How does a small helical protein hold on to a surface where positive charges lie beside exposed hydrocarbon? Charged groups need polar partners or water, while nonpolar groups favor burial, and a binder has to accommodate both. That was the problem on our target, the protein component of bacterial ribonuclease P.

The target sequence: MKNSITNKDFKKVLFSSKSLHVRDLLFYYDNQQSSSGISFIVSRKCGKAVLRNKFKRRCRSLYQKLYKNHSIKSAIIVKPLEPLDNNYSWNELSRSFELFYSKLSA

The starting 65-residue minibinder: QESEKDAAIKKAQEIIDENKDKLSPSDLEYMQKYLEEAKSADLETVKHYVDIFESFVDYLDDQEQ

In silico complex, binder last:
Amino acid sequence: MKNSITNKDFKKVLFSSKSLHVRDLLFYYDNQQSSSGISFIVSRKCGKAVLRNKFKRRCRSLYQKLYKNHSIKSAIIVKPLEPLDNNYSWNELSRSFELFYSKLSA
Amino acid sequence: QESEKDAAIKKAQEIIDENKDKLSPSDLEYMQKYLEEAKSADLETVKHYVDIFESFVDYLDDQEQ
Repeated sequence: MKNSITNKDFKKVLFSSKSLHVRDLLFYYDNQQSSSGISFIVSRKCGKAVLRNKFKRRCRSLYQKLYKNHSIKSAIIVKPLEPLDNNYSWNELSRSFELFYSKLSA
Repeated sequence: QESEKDAAIKKAQEIIDENKDKLSPSDLEYMQKYLEEAKSADLETVKHYVDIFESFVDYLDDQEQ
């Protein structure tokens, strides 16, 4: 299943969004749309392509895992607030996604 | 603060002006609509609009590659 937000839906999600600042990530989300998926705002100033692609891949994996375990469908856009590096562990990223979904379900 | 809100509105306008060449007519329409709404909005809302504008420009920059 493709989990990416379409380009058309990306603008709708971003401009109609609410946001949550969770640890060093900013999540934009819109619960009012029937569409789902995950997209990213990870500019070159955040790091080299290898680091940016690794971040995106990890986030997609977490989205898929949490999507299967939750009934709530949300289109989300994830933006790192600090430059990416190799110190950003899977466990820290996973915790940020879990905290986001906890706040979203409340 | 009113002065903090005025600075945020000015920042939002600057983002539009500095990035006009990257923005489609529909992008400009969306952003101008939010900028006009910011004049009657609270500070948190205006700050959110600035964040959205910055994030959208970052998105466009990411798409160029």

All structures and binding effects came from computer modelling, and none was measured. Each candidate was made by substituting binder residues in the incumbent, the best design up to that point, and was compared with it.

## Candidate 1: D58E

D58E was predicted to be neutral. The aspartate, on the binder's third helix, formed salt bridges with target K45 and K79. The longer glutamate kept these, reached target I41 and hydrogen-bonded to S43. Those additions brought no apparent advantage, so D58 stayed.

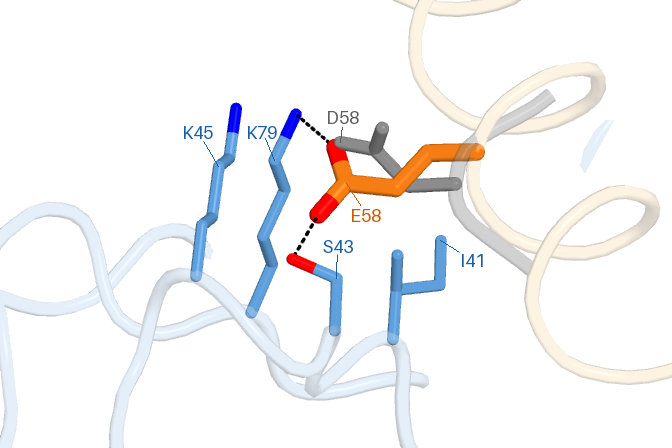
D58E near target I41, S43, K45 and K79, with the old side chain gray, the new one orange and target residues blue. Only one of the repeated predictions is pictured each time, with dashes for its possible hydrogen bonds; the text follows the consensus of the predictions, so the two can differ.

## Candidate 2: D51S

With D51S, predicted binding was unchanged. This third-helix position already made a backbone hydrogen bond with target Y28. Serine preserved it and added a side-chain bond to the same tyrosine, but did not displace the incumbent.

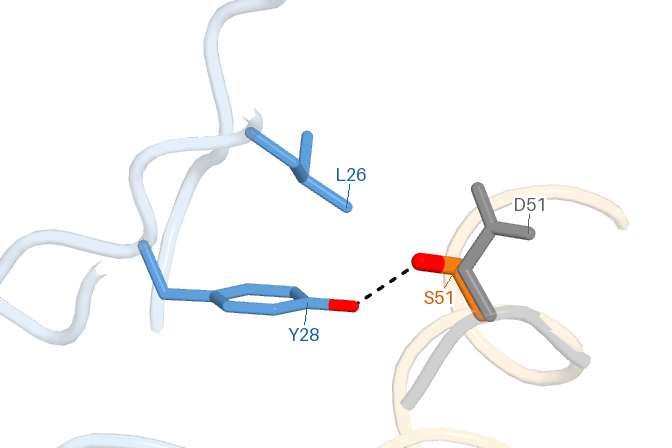
D51S beside target L26 and Y28.

## Candidate 3: D62N and Q65M

Together, D62N and Q65M came out level in the prediction. Binder D62 had only grazed the target, whereas asparagine rested against target S43 and hydrogen-bonded to the backbone of R44. At the binder's tail, methionine gave up glutamine's hydrogen bond and packing with R44. Gain and loss may have cancelled, and neither substitution was kept.

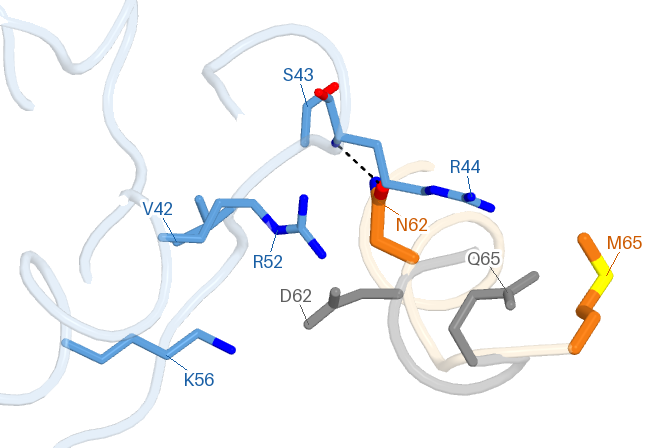
D62N and Q65M around target V42, S43 and R44.

## Candidate 4: I52Y

I52Y was predicted to be strongly deleterious. The isoleucine had nestled against target L14 and F15, a nonpolar patch on a helix. With tyrosine, the model could not place the binder reliably. The large ring probably did not fit between the two proteins, and I52 remained.

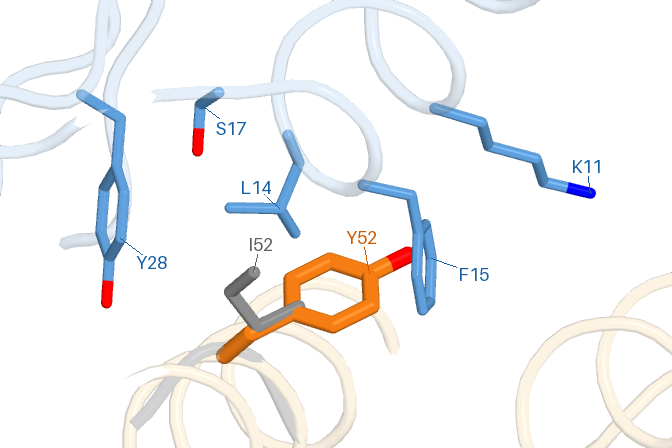
I52Y laid onto the earlier design's pose, near target L14, F15 and Y28.

## Candidate 5: E54Y and Y59R

The pair E54Y and Y59R fell far behind in the prediction and was dropped. Binder E54 had just brushed target K79, while Y59 lay against target F10 and hydrogen-bonded to N7. No dependable complex emerged afterward. Removing an acid and adding a base may have been unfavorable against this lysine-rich face, though neither substitution was tested alone.

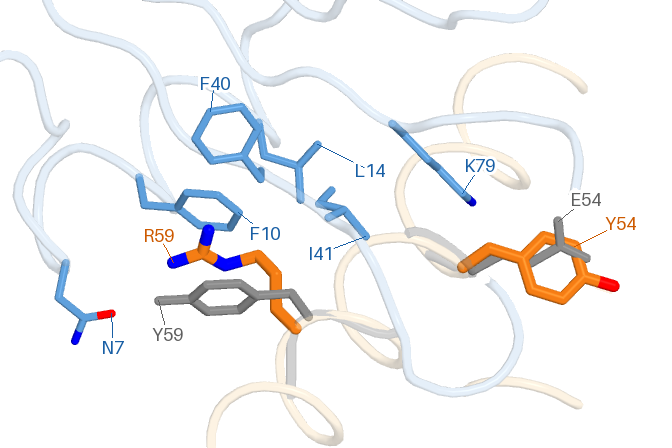
E54Y and Y59R laid onto the earlier design's pose, near target N7, F10 and K79.

## Candidate 6: I52V and D62I

Combining I52V with D62I was expected to enhance affinity. The smaller valine still met target L14 and F15 and also touched Y28. Isoleucine turned the marginal position 62 into a nonpolar contact with target I41, V42 and S43, and binder D51 gained contact with target L26. Better burial was a plausible explanation, but the credit belonged to the pair. This became the incumbent.

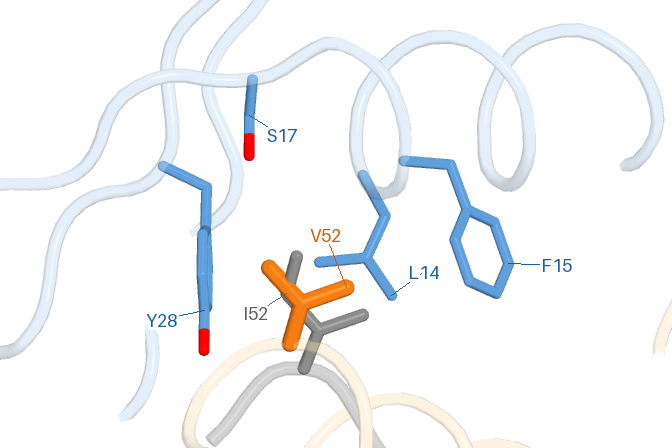
I52V among target L14, F15 and Y28.

## Candidate 7: Y59I and Q65T

Y59I with Q65T underperformed in silico. Isoleucine maintained contact with target F10 and reached I41, but lacked the hydroxyl that had bonded to N7. Threonine lost glutamine's hold on target R44. Binder S55 picked up target L14, yet the added packing apparently did not make up for the lost interactions. The incumbent stood.

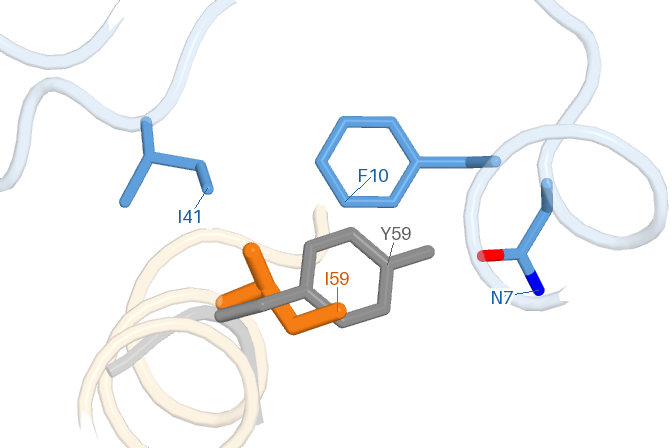
Y59I near target N7, F10 and I41.

## Candidate 8: V52G and I62A

Predicted binding was sharply reduced by V52G and I62A, and the pair was discarded. Valine had covered target L14, F15 and Y28, and isoleucine the stretch from I41 to S43. Trimming both left the binder's placement uncertain. Lost nonpolar surface was a likely cause, and glycine may also have loosened the helix.

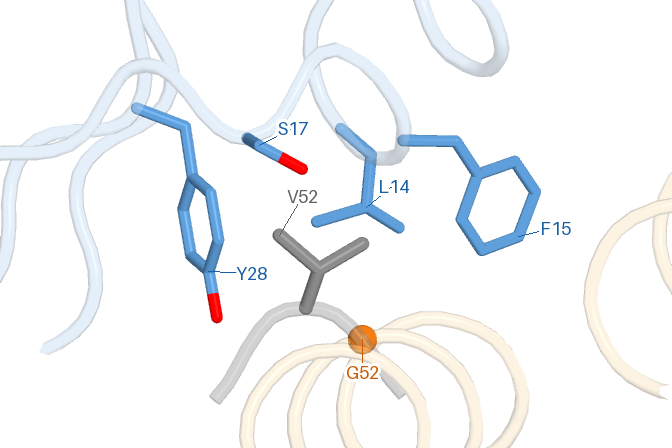
V52G facing target L14, F15 and Y28.

## Candidate 9: Y34F and S55D

Y34F plus S55D was expected to reduce affinity. On the binder's second helix, phenylalanine still touched target F15 but lost tyrosine's hydrogen bond to its backbone. At position 55, aspartate kept serine's bond to target Y28 and turned the hydrogen bond with K79 into a salt bridge. However, binder H48 lost contacts with target S19 and Y28, and binder D51 left target L26. The bulkier, charged residue may have disturbed its neighbors. Neither substitution was retained.

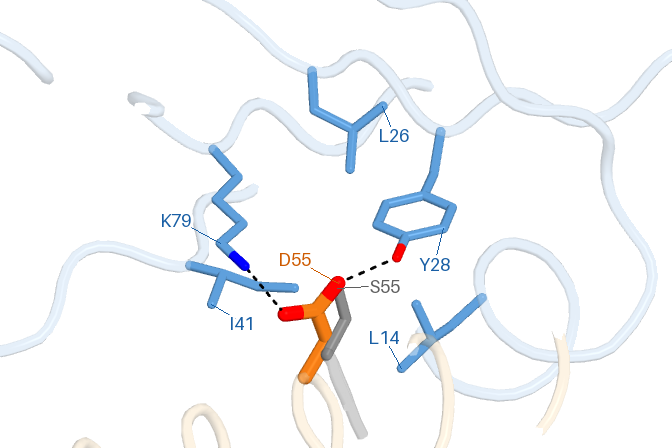
S55D near target Y28, I41 and K79.

## Candidate 10: D58E

On the current incumbent, D58E again left predicted binding unchanged. Glutamate preserved aspartate's salt bridge with target K79 and added contact with I41 and a hydrogen bond to S43. Either acid seemed adequate, so D58 remained.

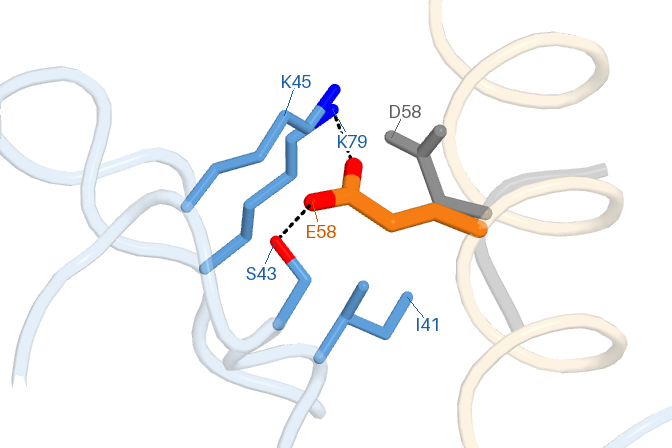
D58E alongside target I41, S43 and K79.

## Candidate 11: F56K and I62F

F56K and I62F were predicted to be severely deleterious together, and were set aside. Binder F56 had lain across target K11, L14 and F15, and I62 against target I41 through S43. The model found no trustworthy arrangement for this candidate. Lysine would have brought charge into a nonpolar patch, close to another lysine, although crowding at position 62 could also have contributed.

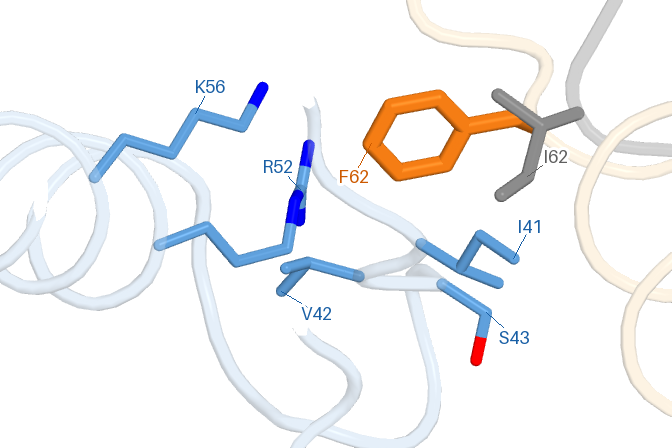
I62F near target I41, V42 and S43.

## Candidate 12: D51I and S55L

With D51I and S55L, the design came out behind in the prediction. Isoleucine barely reached target Y28, where aspartate had made hydrogen bonds with H21 and Y28 and touched L26. Leucine spread over target L14, Y28, I41 and K79 but gave up serine's hydrogen bonds. Binder S26 and Y30 gained contacts, while H48 lost some and D58 lost its salt bridge. Nonpolar bulk seemed a poor trade for this polar network, and the incumbent held.

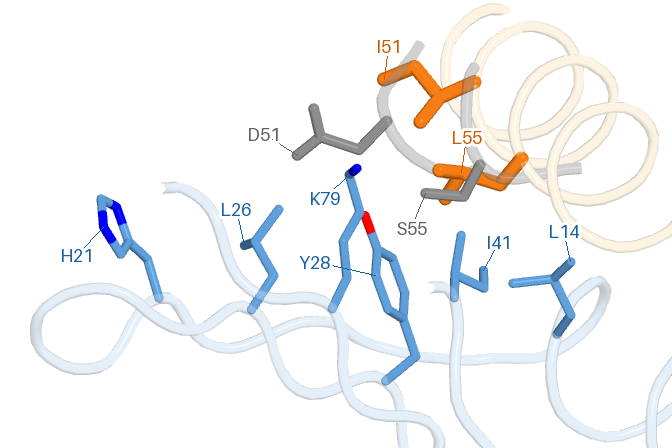
D51I and S55L around target H21, L26, Y28 and K79.

## Candidate 13: D27V

The predicted effect of D27V was neutral. On the second helix, valine traded a salt bridge with target K11 for contact with F15. Elsewhere, binder F53 left target F15, and binder Q65 lost its hydrogen bond to target R44. The salt bridge looked replaceable, but D27 stayed.

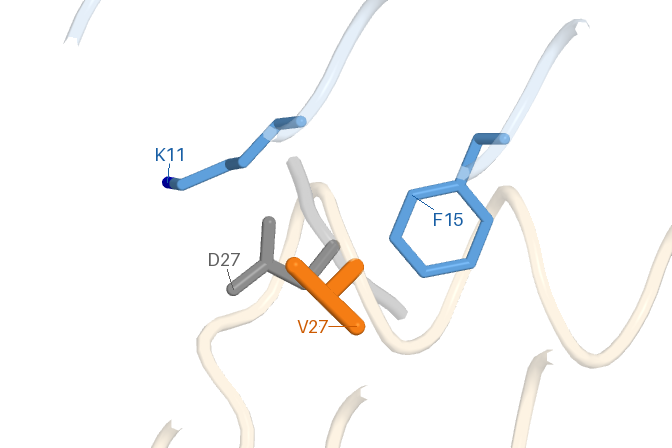
D27V beside target K11 and F15.

## Candidate 14: Y30L

Y30L outperformed the incumbent in silico. The tyrosine, also on the second helix, had made no persistent contact with the target. Leucine settled against target F15, probably helping to shield that ring from water. Here the gain could be assigned to a single substitution, and it was carried forward.

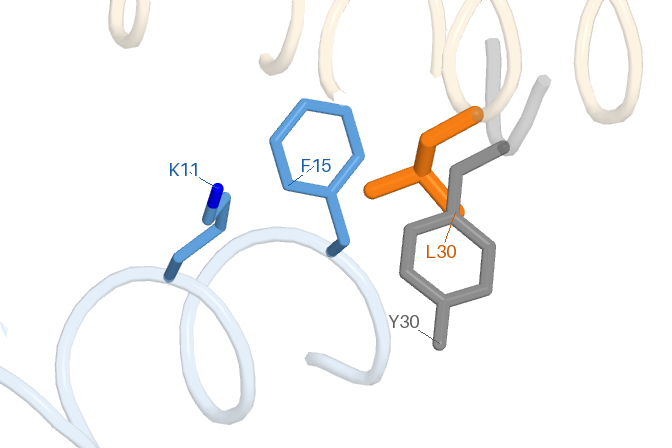
Y30L near target K11 and F15.

## Candidate 15: Y34N and F53A

Y34N together with F53A made no real difference to predicted binding. Asparagine lost tyrosine's hydrogen bond to the backbone of target F15 and scarcely touched that residue, while alanine gave up F53's contact with it. The contacts did not explain this tolerance, though binder L30 and other neighbors may have covered the ring sufficiently. The incumbent was kept.

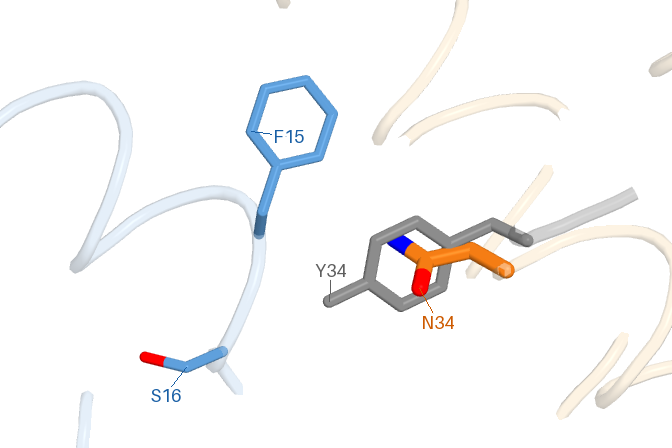
Y34N next to target F15 and S16.

## Candidate 16: D51S and E64H

Predicted binding was improved by D51S with E64H. Serine gave up aspartate's contacts with target H21 and L26, kept the backbone hydrogen bond with Y28 and added a side-chain one. Position 64 had no lasting target contact as either residue. Because D51S alone had been neutral on the starting design, the gain could have come from H64, the changed background or the combination. Both substitutions were kept.

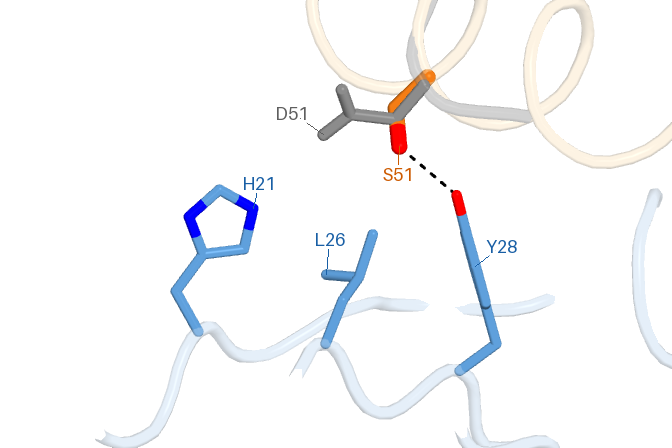
D51S near target H21, L26 and Y28.

## What the predictions favored

Candidate 16 was the best design overall. It carried Y30L, D51S, I52V, D62I and E64H, and came out far ahead of the start in the prediction, with a confidently modelled interface.

The final sequence: QESEKDAAIKKAQEIIDENKDKLSPSDLELMQKYLEEAKSADLETVKHYVSVFESFVDYLDIQHQ

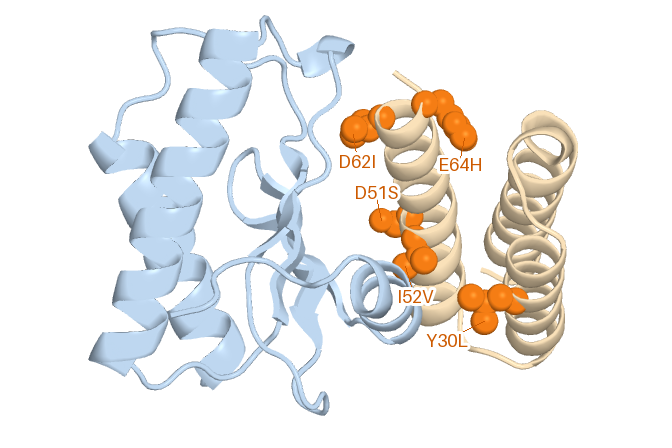
The final complex, with the target pale blue, the binder pale orange and side chains that differ from the start as orange spheres.

The predictions favored nonpolar cover for target L14 and F15, supplied by leucine at binder position 30, a compact branched residue at 52 and phenylalanine at 56, with M31 alongside. The best design also placed isoleucine at 62 against target I41 through S43, and tyrosine at 59 against target F10.

Around target Y28 and K79, the preference was polar: small hydrogen-bonding residues at binder positions 51 and 55, with H48 in contact and either acid at 58. Positions 27, 34 and 53 appeared more forgiving.

The clearest thing to avoid was tyrosine at 52. Evidence from paired substitutions also argued against stripping down 52 and 62, enlarging 55, or introducing positive charge at 56 or 59. Extra contacts alone did not ensure better predicted binding, especially when they came at the expense of the hydrogen bonds around target Y28.